The starting design was a nanobody set against a largely helical patch of its target, an HTH arsR-type domain-containing protein.

Target sequence: MDKKQSIEAFAALSQETRLDVFRLLIKVGPEGMLAGEIGEHFAIKQNTMSANLAILNRAGLVRSQREGRAIRYFSDIDGVKGLLEFLLEDCCGGKPQLCQPVIASLACAC

Starting nanobody: QVQLQESGGGLVQPGGSLRLSCAASGTSFRPRVLGWYRQAPGKERELVASIASSVMPHYAESVEGRFTISRDNVKNTLYLQMNSLKPEDTAMYYCRDFTQGSWGQGTQVTVSS

A model of the two together, with the target as the first chain:
């Protein structure tokens, strides 16, 4: 992920609804959620939710899969990985021991 | 097809508590997003709480901190623990499966002194 893509990812997450949706999809895991389920869960109109999901998708933070007439959304782990790698690229001024506590604290308990 | 049946409603004094249950039945279902709606007389049906998976609840502002939604996937049962009940919570409470769009028949909750 390059600088421009990373700025787009941060812009996509810099809104309360989109951040909540992204975190929801992370916690739901590999089964994902239908777009209709996501909108109803947050009590947000479907056209508004669809626009938010499109922004997250364009930013590489979620992916979608068609299921008949419905669309299922998932967190895009490769996009998250790319964003974190960009942020930490060449980190710590040549002192990797300063970054190790941050890296260790990111371990997922799932 | 999933069938939903609510129970646990009743008459309670202000400040009291009730626990609603919604039993889900059907041969081929696995609801992922379930929720509770309520409808007071003369008002539209409104979302009270929903839960995605077993760990992701969302609440209406009017009930946050007082109500707790949970589910038991082994028993296929959705719960709503209602504490610190107010007269404004008086309504017919409905269980809903967001995946299939199914509704239960409702259970009445009445909060009055």
């Amino acid at each position: 992920m390059d600088k421009k893509q990373s700025i787009e990812a941060f812009a996509a997450l810099s809104q309360e609804t989109r951040l909540d949706v992204f975190r929801l999809l992370i916690k739901v895991g590999p089964e994902g959620m239908l777009a209709g389920e996501i909108g109803e869960h947050f009590a947000i109109k479907q056209n508004t939710m669809s626009a938010n999901l499109a922004i997250l998708n364009r930013a590489g933070l979620v992916r979608s899969q068609r299921e008949g007439r419905a669309i299922r959304y998932f967190s895009d782990i490769d996009g998250v990985k790319g964003l974190l790698e960009f942020l930490l690229e060449d980190c710590c001024g040549g002192k990797p021991q300063l970054c190790q506590p941050v890296i260790a604290s990111l371990a997922c308990a799932c | 097809q999933v069938q939903l049946q609510e129970s646990g409603g009743g008459l309670v004094q202000p400040g009291g508590s009730l626990r609603l249950s919604c039993a889900a039945s059907g041969t081929s279902f696995r609801p992922r997003v379930l929720g509770w709606y309520r409808q007071a007389p003369g008002k539209e049906r409104e979302l009270v709480a929903s839960i995605a998976s077993s760990v992701m609840p969302h609440y209406a502002e009017s009930v946050e901190g007082r109500f707790t939604i949970s589910r038991d996937n082994v028993k296929n049962t959705l719960y709503l623990q209602m504490n610190s009940l107010k007269p404004e919570d008086t309504a017919m409470y409905y269980c809903r499966d967001f995946t299939q769009g199914s509704w239960g028949q409702g259970t009445q909750v009445t909060v009055s002194s």

Residues are numbered sequentially along each chain, not by an antibody scheme. Every structure and binding effect described here was predicted by computation, not measured.

The nanobody's CDR2 lay across the target's His41 and neighbouring Leu24, Lys27, Met33 and Phe42. CDR1 and CDR3 faced the target's acidic Glu31, Glu37 and Glu40, and framework Tyr37 hydrogen-bonded to Glu40. Each variant was built from the best design so far, the incumbent, and compared with it. All substitutions were in the nanobody.

## Variant 1: positions 58 and 98

His58 to Asn in CDR2 came with Phe98 to Tyr in CDR3. His58 had rested against the target's His41 and Phe42, and Phe98 against its Glu40 and His41. The variant was expected to be a much weaker binder. It had no reliable placement on the target, but losing a ring beside aromatic partners may have contributed.

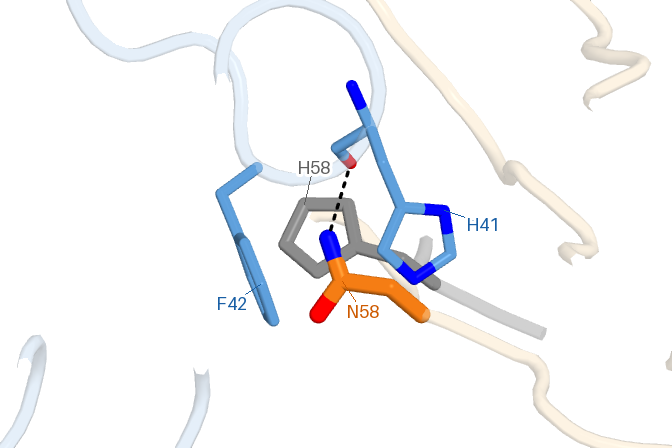
His58 to Asn beside the target's His41 and Phe42, with the old side chain gray, the new one orange and target residues blue. Each close-up shows one of several predicted models, with close polar atoms joined by dashes; the description keeps to bonds found in a majority of the models.

## Variant 2: positions 57 and 99

Pro57, which grazed the target's His41, became Arg, and Thr99, which hydrogen-bonded to its Glu37, became Ile. The pair was expected to hurt badly, and the binding position was uncertain. Isoleucine lacks threonine's hydroxyl, and removing proline may have loosened CDR2.

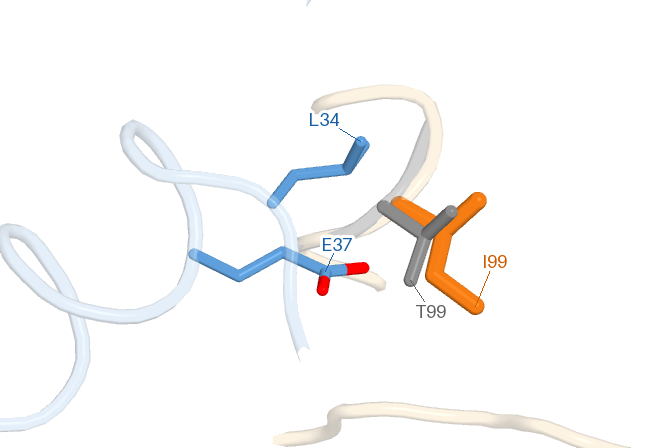
Thr99 to Ile near the target's Leu34 and Glu37, overlaid on the incumbent's pose.

## Variant 3: positions 30 and 98

Arg30 to Thr changed a CDR1 residue with no steady target contact, while Phe98 to Pro removed the ring beside the target's Glu40 and His41. A weaker binder was expected, with no dependable pose. Proline's restricted backbone may have suited CDR3 poorly.

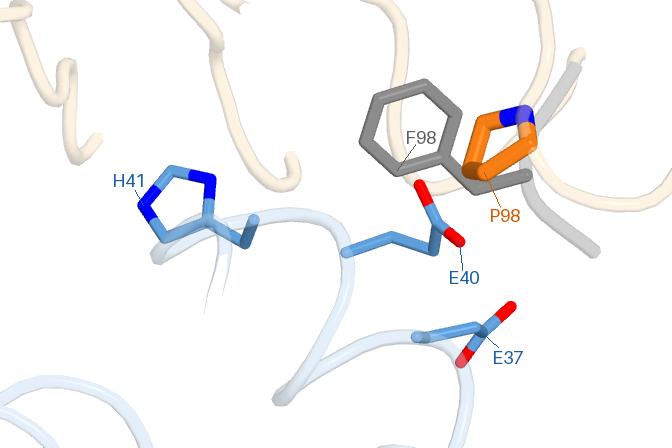
Phe98 to Pro near the target's Glu37, Glu40 and His41.

## Variant 4: positions 58 and 98

His58 to Gln and Phe98 to Met replaced both rings flanking the target's His41 with flexible chains. This was expected to hurt greatly. No clear binding mode emerged, though glutamine, like asparagine, may have been a poor stand-in for histidine's flat face.

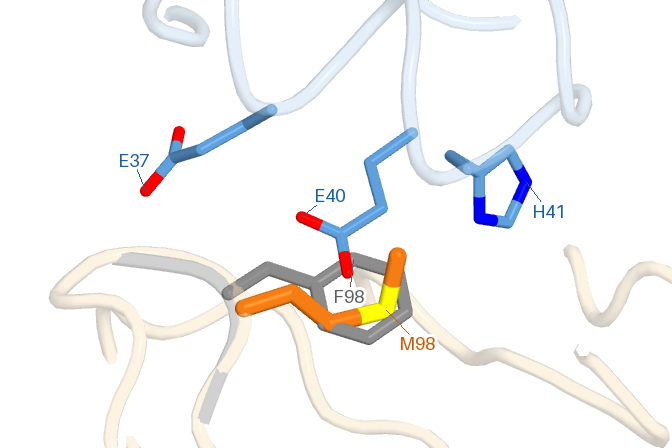
Phe98 to Met near the target's Glu37, Glu40 and His41, overlaid on the incumbent's pose.

## Variant 5: positions 96 and 98

In CDR3, Arg96 to Leu accompanied Phe98 to Thr. Both old residues touched the target's Glu40, the arginine through a salt bridge. The result was expected to bind far more weakly and could not be placed reliably. Leucine offers a carboxylate no charge partner, a plausible cost.

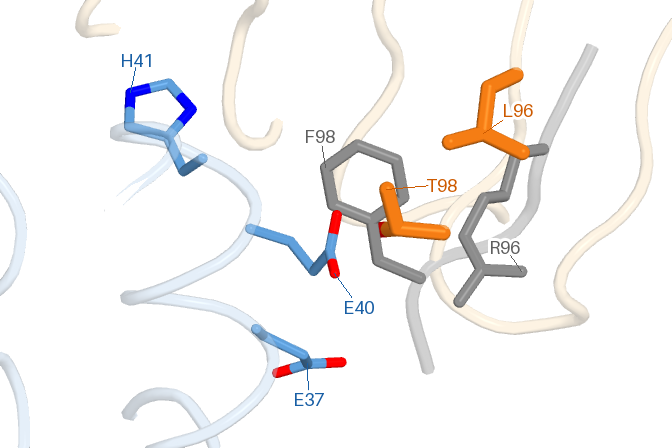
Arg96 to Leu and Phe98 to Thr near the target's Glu37, Glu40 and His41.

## Variant 6: positions 50 and 52

Ser50 to Thr and Ala52 to Gln enlarged two CDR2 residues. Ser50 had hydrogen-bonded to the target's His41, including its backbone, and Ala52 had touched its Met33. The expectation was a much weaker binder, with its pose unresolved. Threonine keeps a hydroxyl, so crowding at either site is a possible explanation.

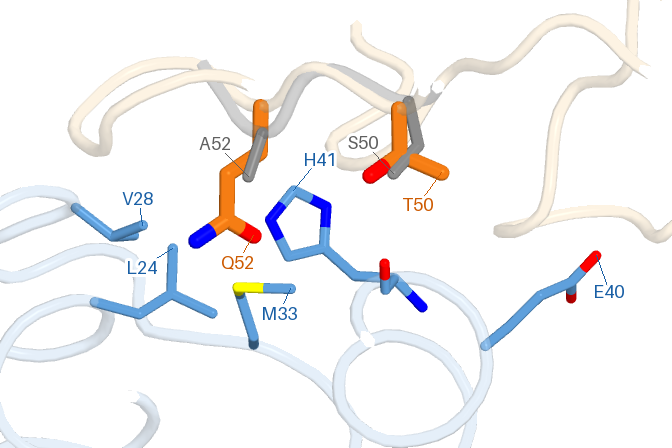
Ser50 to Thr and Ala52 to Gln near the target's Met33 and His41, overlaid on the incumbent's pose.

## Variant 7: positions 30 and 96

Arg30, without a steady partner, became Phe, and Arg96, paired with the target's Glu40, became Lys. Together they were expected to hurt severely, and no trustworthy pose was found. Lysine keeps the charge, so arginine's reach and forked tip may have mattered, unless the cost arose at position 30.

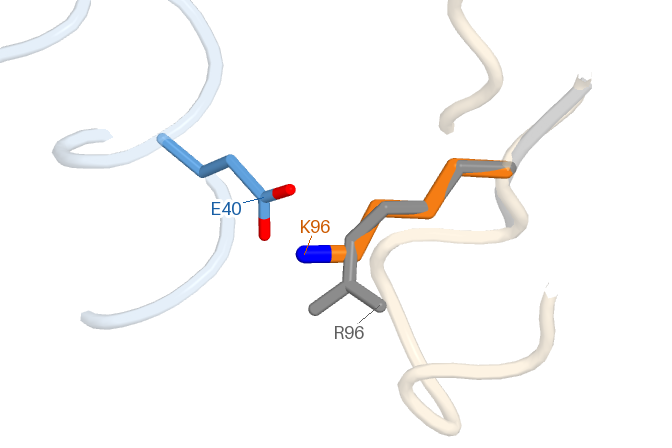
Arg96 to Lys beside the target's Glu40, overlaid on the incumbent's pose.

## Variant 8: positions 50 and 96

Ser50 to Arg and Arg96 to Asn altered the hydrogen-bond partner of the target's His41 and the salt-bridge partner of its Glu40. This variant was expected to be a weaker binder. Its placement was doubtful, but arginine was probably too large for serine's niche, and asparagine cannot form a salt bridge.

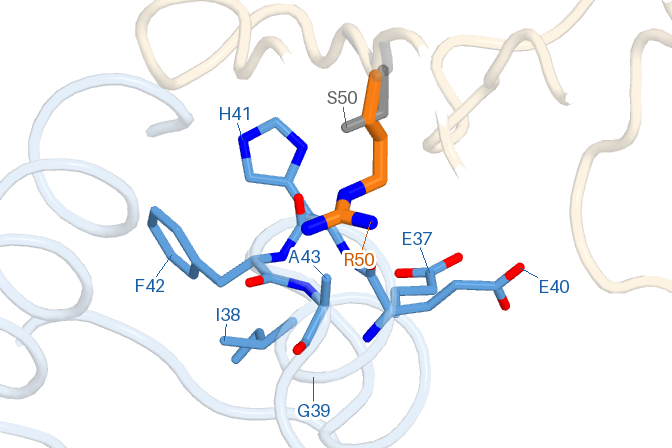
Ser50 to Arg near the target's Glu40, His41 and Phe42, overlaid on the incumbent's pose.

## Variant 9: positions 30 and 52

Arg30 to Ser was combined with Ala52 to Ile. Only the alanine had a steady target contact, with Met33. Much weaker binding was expected, without a settled pose. Isoleucine suits methionine chemically but may have been too bulky here.

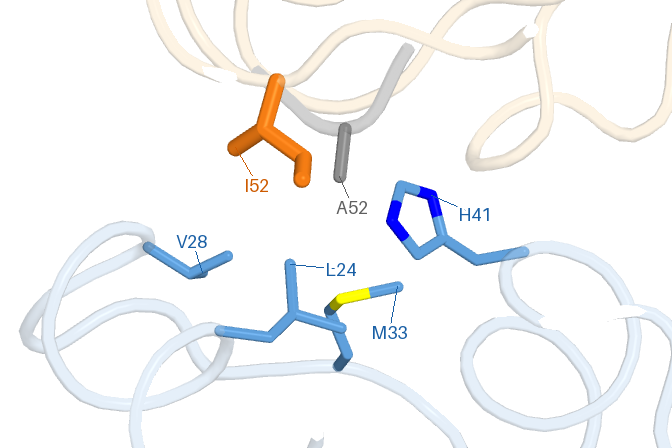
Ala52 to Ile near the target's Leu24, Val28, Met33 and His41.

## Variant 10: positions 30 and 51

Arg30 and Ile51 each became His. The former had no lasting target contact, and the latter only brushed the target's His41. The substitutions were expected to hurt considerably and left the pose uncertain. Contacts do not explain this, though position 51 usually helps pack a nanobody's own core.

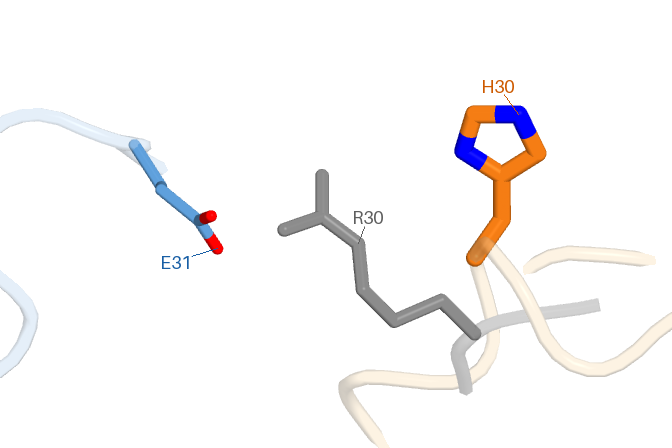
Arg30 to His near the target's Glu31, overlaid on the incumbent's pose.

## Variant 11: positions 56 and 98

Met56 to Asp changed the CDR2 residue lying against the target's Leu24 and Lys27, and Phe98 to Asn changed the neighbour of its Glu40 and His41. A far weaker binder was expected. No convincing complex emerged, but a short, charged side chain would probably cover leucine poorly.

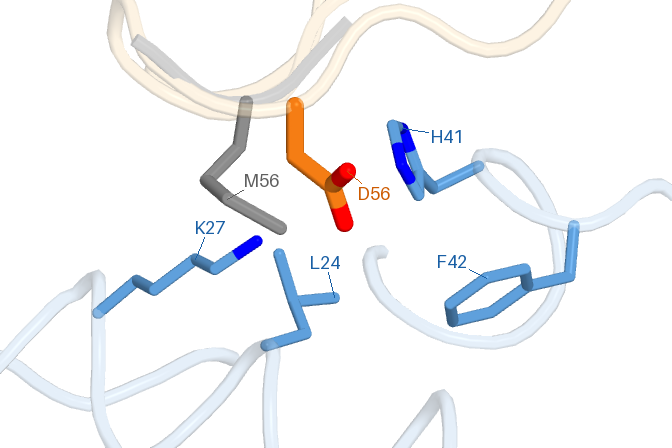
Met56 to Asp near the target's Leu24, Lys27, His41 and Phe42.

## Variant 12: positions 32 and 98

Arg32 and Phe98 each became Gly. Arg32, in CDR1, had formed a salt bridge with the target's Glu31 while sitting near its like-charged Arg72. Phe98 had leaned on the target's Glu40 and His41. The variant was expected to be a stronger binder and became the incumbent.

The glycines only skimmed the target, Gly32 at Glu37 and Gly98 at Glu40. However, the nanobody's Val33 and Ala52 gained contact with His41, and its Val55 with Val28. Ser50 lost its hydrogen bond to the His41 backbone, and Met56 left Lys27. Shedding bulk and a charge repulsion may have let the nanobody settle differently, though neither substitution was tested alone.

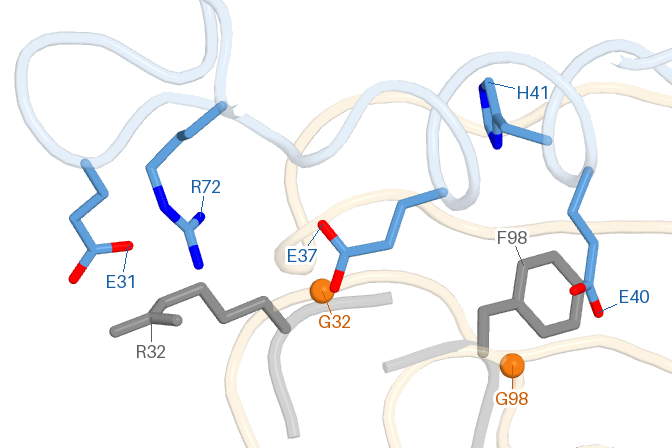
Arg32 to Gly and Phe98 to Gly near the target's Glu31, Glu37, Glu40, His41 and Arg72.

## Variant 13: positions 31 and 58

Pro31 and His58 each became Ile. Pro31, in CDR1, had lightly touched the target's Glu31 and Glu37, and His58 lay against its His41 and Phe42. This was expected to hurt markedly relative to the new incumbent. Ile31 contacted Glu31 and Ile58 kept histidine's partners, but the nanobody's Val55 lost the target's Val28. Touching the same residues may not have replaced a ring's fit, or CDR1 may have needed proline's stiffness.

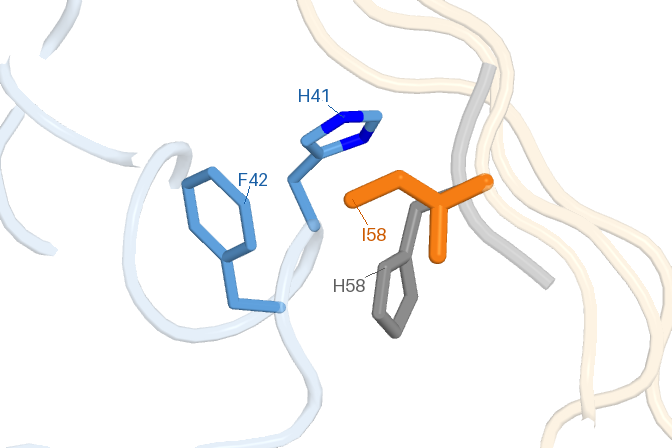
His58 to Ile beside the target's His41 and Phe42.

## Variant 14: positions 50 and 52

Ser50 to Arg joined Ala52 to Pro. Both old residues touched the target's His41, Ser50 through a hydrogen bond, and Ala52 also met its Met33. The design was expected to be a much weaker binder and lacked a credible pose. Arginine may have crowded His41, and proline may have distorted CDR2.

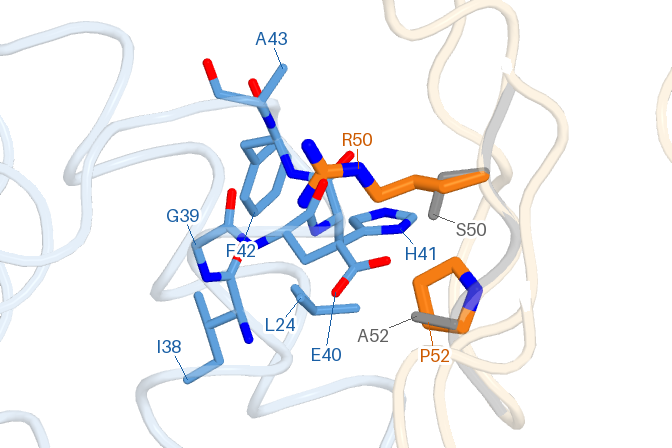
Ser50 to Arg and Ala52 to Pro near the target's Leu24, Glu40, His41 and Phe42, overlaid on the incumbent's pose.

## Variant 15: positions 32 and 50

Gly32, just within reach of the target's Glu37, became Asp, and Ser50, hydrogen-bonded to its His41, became Arg. The combination was expected to hurt heavily, with no assured placement. Aspartate may have been repelled by the target's glutamates, adding to arginine's likely poor fit.

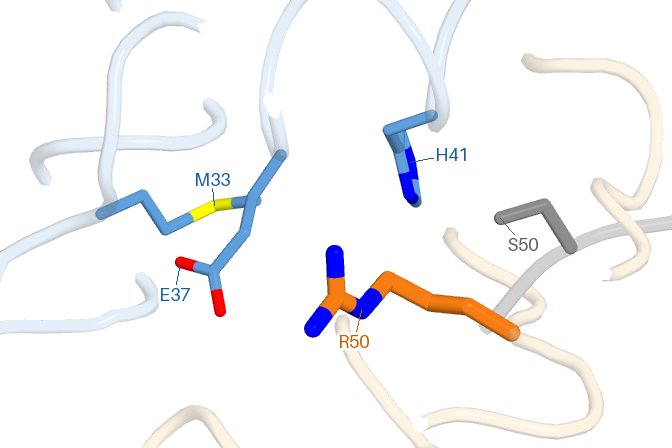
Ser50 to Arg near the target's Met33, Glu37 and His41.

## Variant 16: positions 52 and 56

Ala52 to Thr came with Met56 to Ile. Ala52 had touched the target's Met33 and His41. Met56 by now lay against its Leu24 and Phe42, with a backbone hydrogen bond to His41. The pair was expected to help and was carried forward.

Thr52 kept alanine's partners, while Ile56 nestled against Leu24, Lys27 and Val28. Ser50 regained its hydrogen bond to the His41 backbone, and the nanobody's Val33 reached Glu40. In exchange, its Tyr37 lost the hydrogen bond to Glu40, and its Val55 left Lys27 and Val28. The branched side chains may have filled this mostly nonpolar surface more snugly, though their contributions cannot be separated.

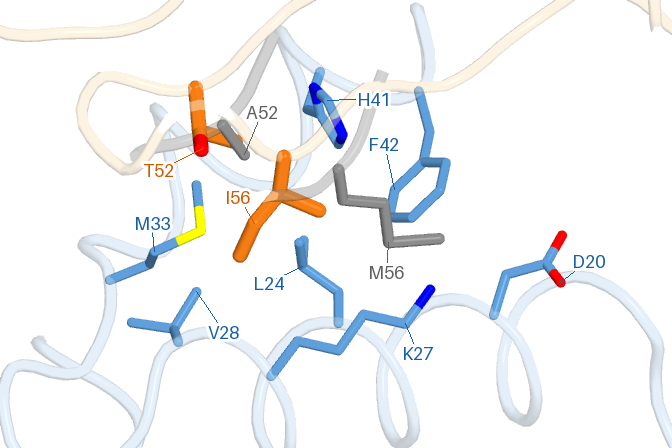
Ala52 to Thr and Met56 to Ile near the target's Leu24, Lys27, Val28, Met33 and His41.

## The final design and its target

Variant 16 was the best overall, carrying Arg32 to Gly, Ala52 to Thr, Met56 to Ile and Phe98 to Gly. It was expected to be a much stronger binder than the start, with moderate confidence in the modelled interface.

Final nanobody: QVQLQESGGGLVQPGGSLRLSCAASGTSFRPGVLGWYRQAPGKERELVASITSSVIPHYAESVEGRFTISRDNVKNTLYLQMNSLKPEDTAMYYCRDGTQGSWGQGTQVTVSS

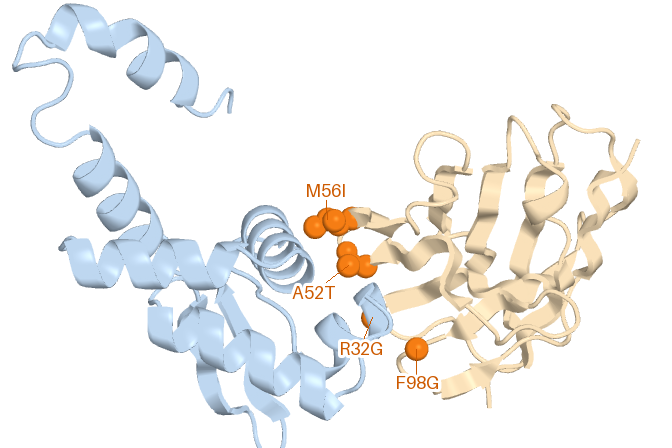
The final complex, with the target pale blue, the nanobody pale orange and side chains that differ from the start as orange spheres.

The predictions favored surrounding the target's His41 with compact side chains: Val33, hydrogen-bonding Ser50, and Thr52, which also reached Met33. They favored His58 against the target's His41 and Phe42, hydrophobic Ile56 against its Leu24, Lys27 and Val28, and Arg96 paired with its Glu40. Framework Leu47 added contact with the target's Ala43. Glycines at positions 32 and 98 were preferred together over the original large residues.

The predictions argued against enlarging Ser50, placing Gln, Ile or Pro at 52, putting an acid at 32 or 56, and replacing His58 or Arg96. Because substitutions always came in pairs, these are warnings about combinations rather than verdicts on single residues.